# Mutations at a Trp108-centred epitope on an RNase H type-1 domain

Trp108 is the most distinctive residue of this site: a broad aromatic side chain on a helix, flanked by Gln107 and Cys109. The target is an RNase H type-1 domain-containing protein from Paniceae, the grass tribe that includes the millets. Around Trp108 lie a greasy strand and loop (Val181, Trp182, Phe183, Phe184) and charged residues such as Glu100 and Arg82.

The structures and binding effects described here are all computed predictions, not experimental findings.

Target sequence: MELRGVRQQHNGFDAKGKNPACDSLVTGKHKAKEQEHSRWEPPKEGCMKINVDGAFDISSGEGGIGVTVRDATGTVQLTAWRYVRSGRDAEEVEAMACKEGLLLTAQWCQQNAILETDCSSMVCMLAKREDLRSHLKFIIDACQEAGDRLQEWKVVHTRRESNGVAHELAQLAKRTKHSAVWFFAAQMCVEQLIARECTLISD

The binder is an antibody Fv. The prefixes H: and L: mark its heavy and light chains, residues without a prefix belong to the target, and numbering runs sequentially along each chain.

Starting design: VH: QVQLQHSGGGLEQPGGSLRISCAASGFTPNVLLNSWVRQAPGKGLQWVSTIFEWPDMIHYADSVRGRFTVSRDTSKNMVYLQMNSLRVEDTALYYCVKFSPRDHFWGQGTLVTVSS VL: DIQMTQSPATLSVSPGETVTLSCRASQSVSRAVAWYRHKAGQAPMILVSGASNRASGAPARFSGSGYGTEFTLTITSLQSEDFAVYYCLQLFSYPFTFGQGTKVEVK

Predicted complex (target, then binder):
């Protein structure tokens, strides 16, 4: 399967879904920090990095979830993609992606983990542990429960260009209507991206 | 610390049915794949089936598809293999196996013999 | 189906030697390969998962390497319990498939 030419159909959720309180609190400092860490970076030794993304097609209500888990050497521990037959909106699919990433990782090990998402509102909702009244409450609660099974975890925002592996897996799931979990392996469509990100580690 | 205890097994005629089971003891929260692997007399290891917990995906070897059904009861920490329409070539030592990222856990196996 | 081919079929060696066992996949399985030691009358014992990750209970003398289609298991300083049959397994694609085994026997 070849993914060349696949449009980045990541919705505008990042811009519209940002929590206004999060924006006003960290806008200036956020810009400075994000410029320094705009590319994918491996986690520290003893930690796993979980990259997740959700894709949503507003016209059909269908979506996809992409997950990759990598260790401090950039080596893939697992990749996963899941077709979403019917999602409410893009934000729900992003929350489902976070849940999926945390659940899969918690079942693999009891190590420290960093969950990365390019959805700023997800970072706000998960990091603050607020008692939300949104339709996402049960999914966010499930994320917290899954994360509590880890030794320690935190959620961080990443730029879309630094979350390309998860993005491509989410698009694959949506396009093919296929779901799978692969251990110590990645779909051919993301192998080049993984290799490039691993080359940066070896620098 | 994980122990997989087999039960069931025995002698059956071709066309018959048999259910074998595997009970896990010891806490194993990081085990994702529940599988059956068999070894026919004088042969190597052959994968039979896997039930994957999340999402709930079930896969079978072609030689058993439509005849065998893998299932589990999480409240009892049990994995089952229902074997219908048994054939002589199903004669083997059947292992339950739980695959996790680093460690793989095997039961002692249970013998299934199919003969007239 | 992905065929896993092990070589050699049989290896005659003395205790204390270092040996390398090979496993070739008919198509890429990335790093999704496990190695087992199987002694008669016992369940298989996991040695290496993910091509190179030594299992928690596996002795340090075992190491694995490989990516794609070619994989190796190296046993340094063979011990008496290492005379057994060794299997590789791909966990990349259903159906999961074992190699046919390599028998390591005393010379």
């Amino acid at each position: 399967m070849e993914l060349r030419g696949v449009r980045q159909q990541h919705n505008g959720f990042d811009a519209k879904g940002k929590n206004p309180a999060c924006d006003s609190l960290v806008t200036g400092k956020h810009k400075a920090k994000e410029q320094e860490h705009s590319r994918w970076e491996p986690p520290k030794e003893g930690c796993m990095k979980i990259n997740v993304d959700g894709a949503f097609d507003i016209s059909s209500g269908e979506g996809g979830i992409g997950v990759t888990v990598r260790d401090a050497t950039g080596t893939v521990q697992l990749t996963a993609w899941r077709y979403v037959r019917s999602g409410r909106d893009a934000e729900e699919v992003e929350a489902m992606a976070c849940k999926e990433g945390l659940l899969l990782t918690a079942q693999w090990c009891q190590q420290n983990a960093i969950l990365e998402t390019d959805c700023s509102s997800m970072v706000c909702m998960l990091a603050k542990r607020e008692d939300l009244r949104s339709h996402l409450k049960f999914i966010i609660d499930a994320c917290q429960e899954a994360g509590d099974r880890l030794q320690e975890w935190k959620v961080v925002h990443t730029r879309r260009e630094s979350n390309g592996v998860a993005h491509e897996l989410a698009q694959l799931a949506k396009r093919t209507k296929h779901s799978a979990v692969w251990f110590f392996a990645a779909q051919m469509c993301v192998e080049q991206l993984i290799a490039r990100e691993c080359t940066l580690i070896s620098d | 610390q994980v122990q997989l205890q087999h039960s069931g097994g025995g002698l059956e005629q071709p066309g018959g049915s048999l259910r074998i089971s595997c009970a896990a003891s010891g806490f194993t929260p990081n085990v994702l794949l529940n599988s059956w692997v068999r070894q026919a007399p004088g042969k190597g290891l052959q994968w039979v089936s896997t039930i994957f917990e999340w999402p709930d995906m079930i896969h079978y070897a072609d030689s058993v598809r439509g005849r065998f059904t893998v299932s589990r009861d999480t409240s009892k920490n049990m994995v089952y293999l229902q074997m219908n329409s048994l054939r002589v070539e199903d004669t083997a030592l059947y292992y339950c196996v739980k695959f996790s990222p680093r460690d793989h856990f095997w039961g002692q196996g249970t013998l299934v013999t199919v003969s007239s | 189906d992905i065929q896993m081919t092990q070589s050699p079929a049989t290896l005659s060696v003395s205790p204390g030697e270092t040996v390398t066992l090979s496993c070739r996949a008919s198509q890429s399985v990335s790093r999704a390969v496990a190695w087992y030691r199987h002694k008669a009358g016992q369940a298989p014992m996991i040695l290496v998962s993910g091509a190179s990750n030594r299992a928690s209970g596996a002795p340090a003398r075992f190491s694995g390497s490989g990516y794609g289609t070619e994989f190796t298991l190296t046993i340094t300083s063979l011990q008496s319990e290492d005379f057994a049959v060794y299997y590789c397994l791909q966990l990349f694609s259903y159906p999961f498939t074992f190699g046919q085994g390599t028998k390591v026997e005393v010379k």

In the starting model, H:Leu32 and H:Pro101 lie against Trp108, H:Phe52 covers Val181 and Phe183, and H:Trp54 rests on Glu100 and Leu103. On the light chain, L:Phe92 contacts Trp182 and Ala185. Each mutant below is compared with the best design so far, which at first is this one.

## H:N30R with L:S30G

H:Asn30, in CDR-H1, contacts Cys109. L:Ser30, in CDR-L1, hydrogen-bonds to the backbone of Phe184 and touches Ala185. The double mutant is expected to be a weaker binder, so the starting design is kept. H:Arg30 reaches Gln110 and Arg149, bonding to the backbone of the latter, while L:Gly30 is left with only a faint contact to Phe184. Placing one positive charge near another and removing the serine hydroxyl may both contribute; the pair cannot separate them.

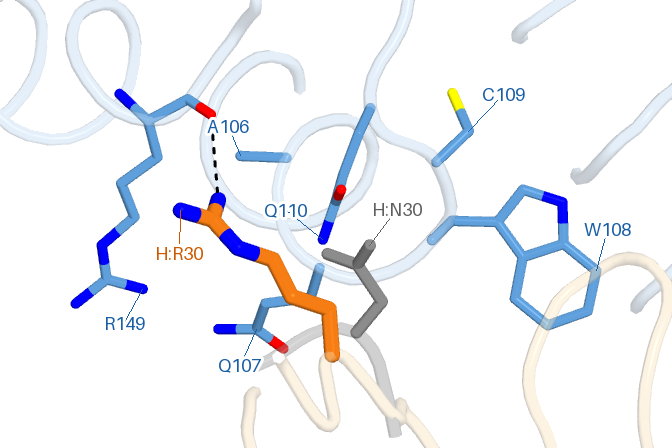
Close-up of H:N30R near Gln107, Trp108, Cys109 and Arg149, with the old side chain gray, the new one orange and target residues blue. Throughout, dashed lines are the polar contacts of just the one model drawn; only those that persist from model to model count as bonds in the text.

## L:R31V with L:A32I

Both mutations fall in CDR-L1. L:Arg31 lies against Thr75, and L:Ala32 only grazes Phe183 and Phe184. A large predicted loss follows, and the double mutant is set aside. The model finds no reliable placement for it, so there are no new contacts to interpret. Valine lacks arginine's length and charge, and isoleucine is bulkier than alanine; either change could be responsible.

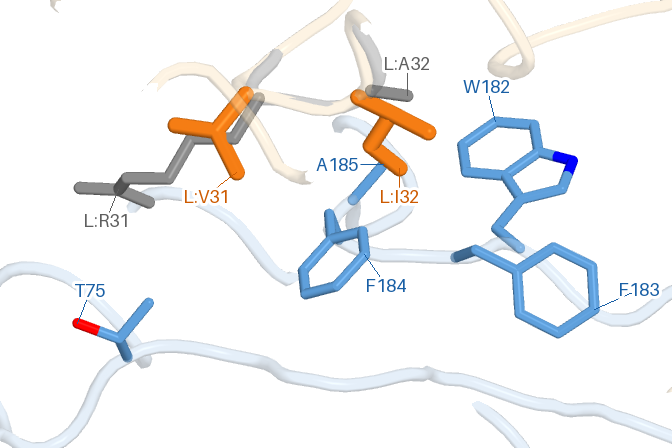
Close-up of L:R31V and L:A32I laid onto the earlier design's pose, with Thr75, Trp182, Phe183, Phe184 and Ala185.

## H:V31Y with H:P101L

H:Val31, in CDR-H1, makes slight contact with Gln107, whereas H:Pro101, in CDR-H3, sits on Trp108. The modelled interface improves, and this double mutant becomes the best design so far. H:Tyr31 now contacts Gln107 and Arg149. H:Leu101 touches Gln77, Trp108, Cys109 and Phe184, and its backbone hydrogen-bonds with that of Trp108. Larger nonpolar contact at 101 is a plausible source of the gain, but the tyrosine may share in it.

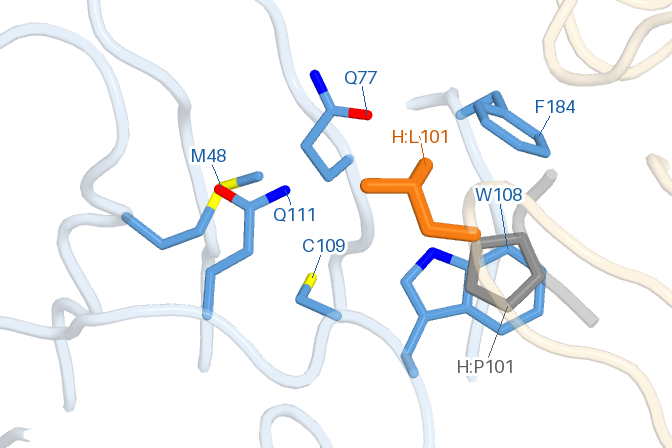
Close-up of H:P101L with Met48, Gln77, Trp108, Cys109 and Phe184.

## H:L101M

The same CDR-H3 position changes again, this time alone. H:Leu101 starts from the contacts just described. H:L101M is predicted to improve binding further and is carried forward. H:Met101 keeps every one of those contacts, including the backbone pairing with Trp108, and adds Met48 as the pose shifts. Methionine's longer, flexible nonpolar chain probably suits this mixed surface of sulfur, aromatic and aliphatic groups.

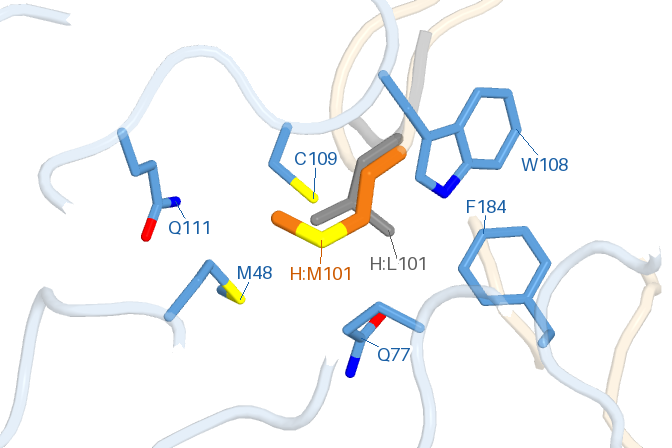
Close-up of H:L101M with Met48, Gln77, Trp108, Cys109 and Phe184.

## H:M101D

Here the methionine, which spans Met48, Gln77, Trp108, Cys109 and Phe184, gives way to a short, charged side chain. Predicted binding is essentially unchanged, and H:Met101 is retained. H:Asp101 loses Met48 and Gln77 but keeps the other contacts and the backbone hydrogen bond. Elsewhere H:Trp54 gains contacts with Lys99 and Leu103, while H:Leu32 leaves Phe183. The surviving backbone bond and these rearrangements may offset the lost nonpolar contact.

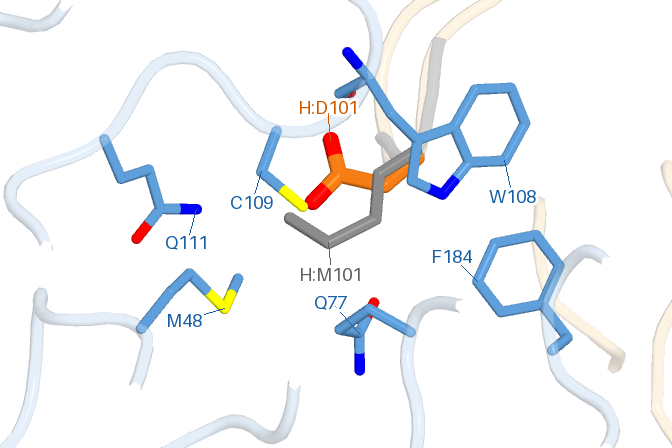
Close-up of H:M101D with Met48, Gln77, Trp108, Cys109 and Phe184.

## H:F52K with L:R31V

H:Phe52, in CDR-H2, covers Val181 and Phe183; L:Arg31 lies against Thr75. This double mutant is expected to be a much weaker binder, and the best design so far stands. Again the model gives no dependable pose. A lysine would put a positive charge against a nonpolar patch, which is a likely problem, but L:R31V also accompanies the earlier CDR-L1 loss, so the blame stays shared.

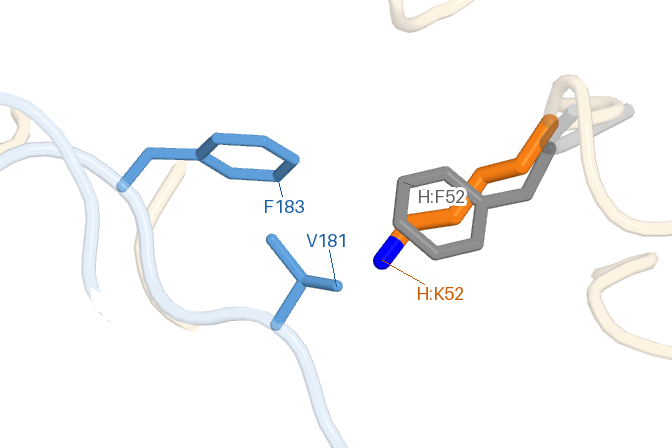
Close-up of H:F52K laid onto the earlier design's pose, with Val181 and Phe183.

## L:G50R

L:Gly50, in CDR-L2, makes only marginal contact with Phe184. Replacing it with arginine is predicted to impair binding severely, and the glycine stays. Yet L:Arg50 forms a salt bridge with Asp71 and lies on Phe184. The cost appears elsewhere: the pose shifts, L:Ser30 loses its packing on Ala185, and L:Phe92 loses Trp182. The bulk of arginine probably displaces the light chain, and one new charge pair does not compensate.

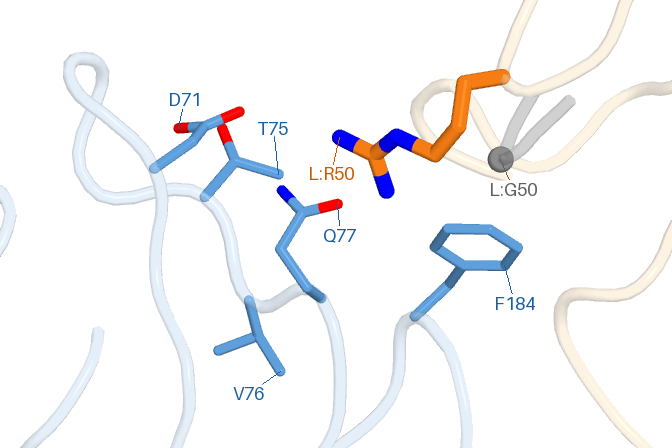
Close-up of L:G50R with Asp71, Thr75, Val76, Gln77 and Phe184.

## H:T28L

H:Thr28, at the edge of CDR-H1, has no steady contact with the target. The H:T28L mutant is predicted to bind about as well as its parent, which is retained. H:Leu28 makes no steady contact either. The pose does shift, with H:Tyr31 gaining Ala106, Gln107 and the backbone of Arg149 while H:Leu32 loses Leu104 and Phe183. These exchanges may roughly cancel.

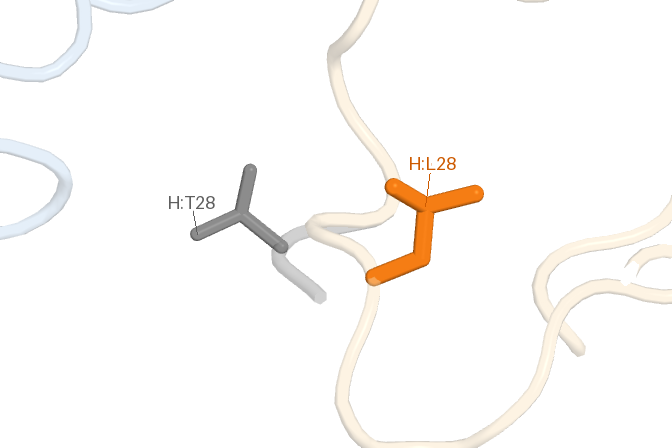
Close-up of H:T28L, with the old binder laid onto the new pose and no target residue near enough to be drawn.

## H:W54I with H:S100M

H:Trp54, in CDR-H2, contacts Ala80, Arg82, Glu100, Leu104, Ala180 and Val181, and hydrogen-bonds to Glu100. H:Ser100, in CDR-H3, skims Gln107, Trp108 and Gln110. Together the mutations leave predicted affinity nearly level, and neither is adopted. H:Ile54 holds Arg82, Glu100 and Leu104 and adds Leu103, but cannot keep the hydrogen bond. H:Met100 settles on Trp108 and Gln110. Its added nonpolar contact may balance the smaller residue at 54.

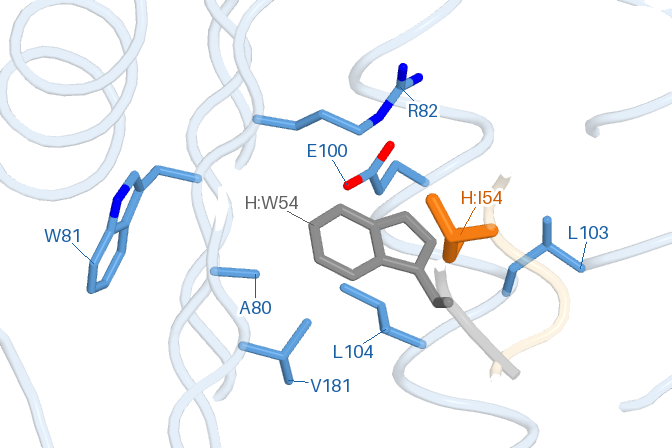
Close-up of H:W54I with Arg82, Glu100, Leu103, Leu104 and Val181.

## H:F99Y

H:Phe99, in CDR-H3, makes light contact with Trp108. Adding a hydroxyl to the ring brings no clear predicted change, and phenylalanine remains. H:Tyr99 has the same light contact. H:Leu32 does lose Phe183 as the pose shifts, but the contacts give no firm account of why this matters so little.

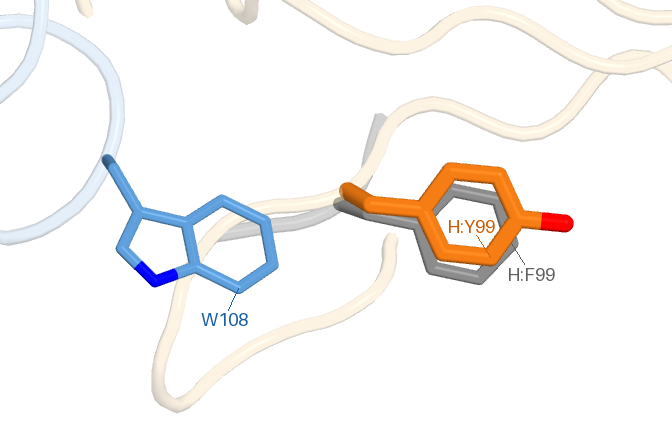
Close-up of H:F99Y with Trp108.

## H:F99I with H:S100Q

H:Phe99 and H:Ser100 sit side by side in CDR-H3, the first near Trp108 and the second loosely among Gln107, Trp108 and Gln110. Changing both gives a predicted gain, and the double mutant becomes the best design so far. H:Ile99 now packs against Trp108. H:Gln100 hydrogen-bonds to the backbone of Gln107 and to Gln110, although H:Trp54 gives up Leu104. The new polar bonds fit the glutamine-rich helix end, but the separate share of each mutation is unresolved.

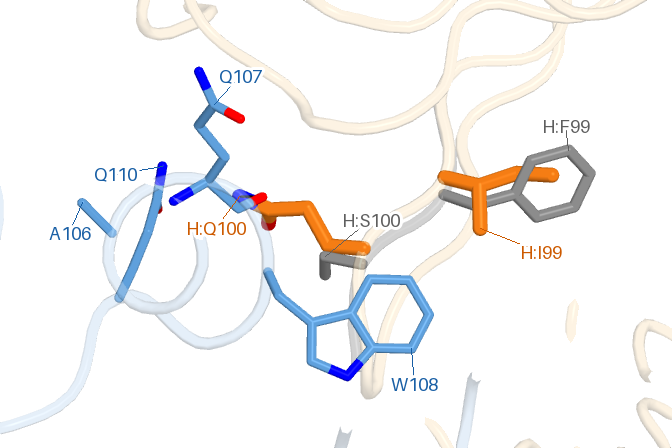
Close-up of H:S100Q and H:F99I with Ala106, Gln107, Trp108 and Gln110.

## H:E53L with H:M101Y

H:Glu53, in CDR-H2, lies against Gln107, and H:Met101 holds its broad contact around Trp108. The modelled interface deteriorates in this double mutant, which is not carried forward. H:Leu53 still contacts Gln107 and adds a hydrogen bond from its backbone. H:Tyr101 bonds to Asp71 and touches Met48, Gln77 and Gln111, but no longer packs on Trp108, Cys109 or Phe184. H:Leu32 also loses Gln107, Trp108 and Phe183. Tyrosine's rigid bulk may fit poorly here, though H:E53L could contribute.

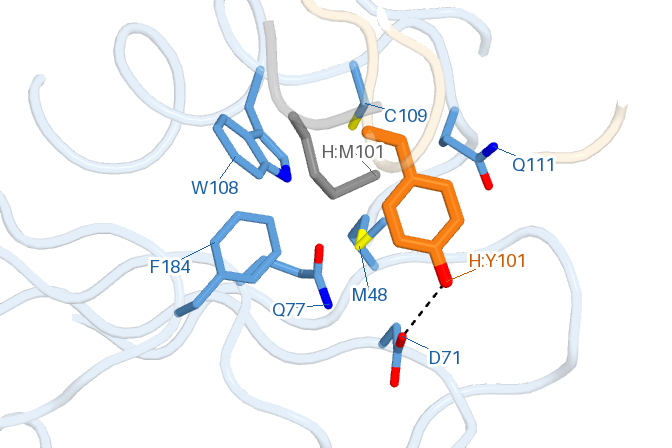
Close-up of H:M101Y with Met48, Asp71, Gln77, Trp108, Cys109 and Phe184.

## H:N30D

H:Asn30 now contacts Gln107 and hydrogen-bonds to Arg149. With aspartate in its place, the mutant is expected to bind about equally well, and asparagine is kept. H:Asp30 forms a salt bridge with Arg149 but loses its packing on Gln107. The added charge attraction may simply trade against that contact.

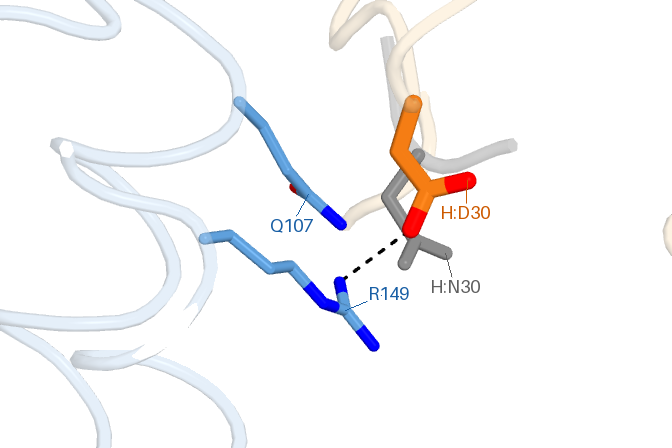
Close-up of H:N30D with Gln107 and Arg149.

## H:I99E

H:Ile99 packs on Trp108 from CDR-H3. The single mutation to glutamate brings a large predicted loss, and isoleucine stays. No trustworthy pose emerges, so its contacts remain unknown. The likely reason is that a negative charge is poorly matched to the nonpolar, aromatic surroundings that isoleucine occupies.

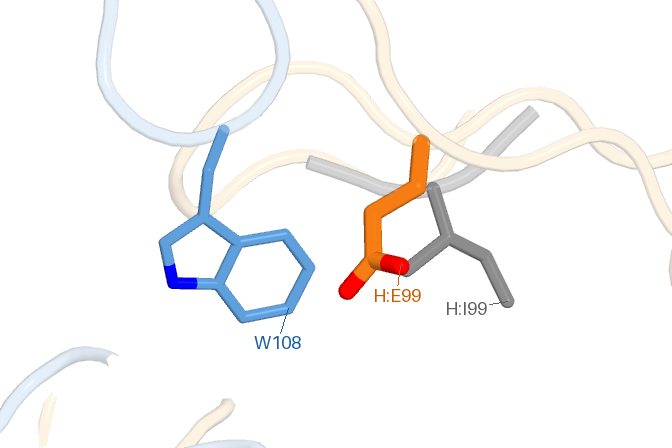
Close-up of H:I99E laid onto the earlier design's pose, with Trp108.

## H:E53P with H:M101G

H:Glu53 touches Gln107, while H:Met101 spans Met48, Gln77, Trp108, Cys109 and Phe184. This double mutant is predicted to be far weaker, and both original residues are kept. H:Pro53 preserves the Gln107 contact. H:Gly101 retains only the backbone hydrogen bond with Trp108, H:Leu32 leaves Trp108 and Phe183, and L:Arg31 drops its bond to the backbone of Val76. Losing the whole side chain at 101 probably matters, although proline at 53 may also disturb the loop.

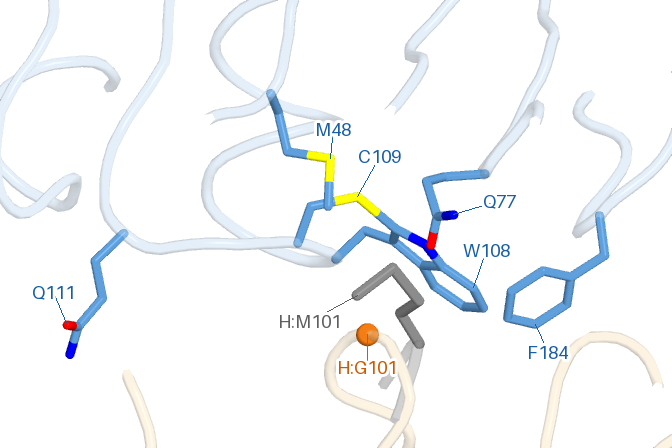
Close-up of H:M101G with Met48, Gln77, Trp108, Cys109 and Phe184.

## L:S49I

L:Ser49, a framework residue beside CDR-L2, barely meets Phe184. Isoleucine there is predicted to impair binding, and serine is retained. L:Ile49 does pack on Phe184, and H:Trp54 gains Leu104, but H:Glu53 loses Gln107 and L:Arg31 loses Phe184. The larger side chain may crowd its neighbours, so that one local contact costs others.

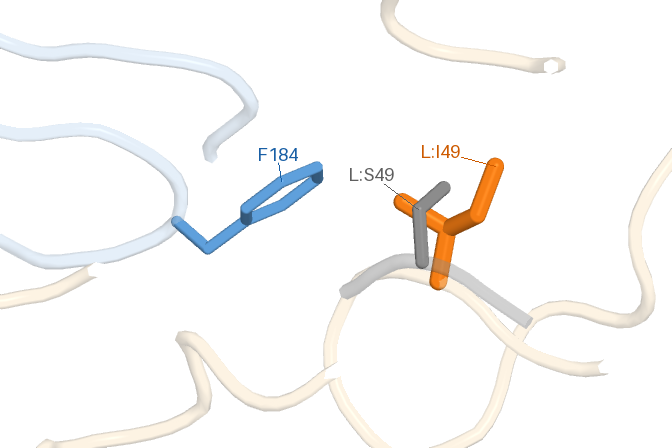
Close-up of L:S49I with Phe184.

## H:N30S with H:L32Q

Both mutations lie in CDR-H1. H:Asn30 contacts Gln107 and hydrogen-bonds to Arg149; H:Leu32 packs on Leu104, Gln107, Trp108 and Phe183 and pairs with Gln107 backbone to backbone. The double mutant shows a large predicted loss and is not adopted. H:Ser30 keeps only weak contact with Gln107 and Arg149, and H:Gln32 only with Gln107. A polar side chain replacing leucine in a nonpolar pocket is a probable cause, but the shorter serine may add to it.

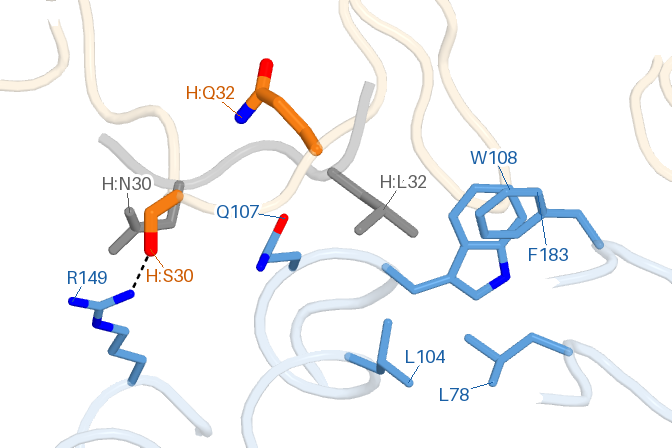
Close-up of H:L32Q and H:N30S with Leu104, Gln107, Trp108, Arg149 and Phe183.

## The overall best design

The overall best is the mutant that gained H:F99I and H:S100Q. It differs from the start by H:V31Y, H:F99I, H:S100Q and H:P101M, and is expected to be a much stronger binder than the starting design.

Final design: VH: QVQLQHSGGGLEQPGGSLRISCAASGFTPNYLLNSWVRQAPGKGLQWVSTIFEWPDMIHYADSVRGRFTVSRDTSKNMVYLQMNSLRVEDTALYYCVKIQMRDHFWGQGTLVTVSS VL: DIQMTQSPATLSVSPGETVTLSCRASQSVSRAVAWYRHKAGQAPMILVSGASNRASGAPARFSGSGYGTEFTLTITSLQSEDFAVYYCLQLFSYPFTFGQGTKVEVK

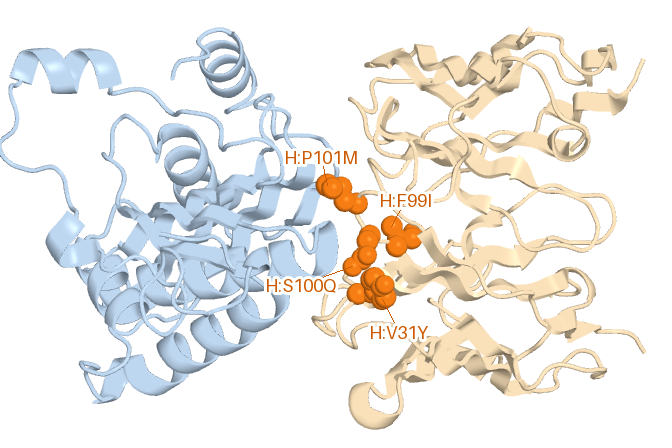
The whole final complex, with the target pale blue, the binder pale orange and the side chains that differ from the start shown as orange spheres.

## What this target wants from a binder

The predictions favor a heavy chain that surrounds Trp108 with nonpolar side chains and places polar groups at the rim. Position H:101 is central. Methionine improves on leucine, and aspartate is tolerated; tyrosine and glycine appear in weaker mutants, each alongside a change at H:53. At H:99, isoleucine, phenylalanine and tyrosine are all workable, while glutamate is strongly disfavored.

H:Leu32 and H:Phe52 cover the nonpolar surface around Phe183. Polar or charged replacements there accompany large predicted losses, though always with a second mutation. At H:30, asparagine or aspartate suits Arg149, whereas arginine and serine occur only in weaker pairs. Glutamine at H:100 offers hydrogen bonds to Gln107 and Gln110, but its gain is shared with H:F99I. H:Tyr31 likewise arrives with another mutation, and its own value is unproven.

On the light chain, the predictions favor small residues at L:49 and L:50, where added bulk gains local contacts but weakens the whole. Keeping L:Arg31 is prudent, since valine there appears in two strongly weakened pairs, as is keeping L:Ser30, whose loss is also tested only in a pair. The broader lesson is to judge a mutation by the contacts it preserves across the interface as well as by those it adds.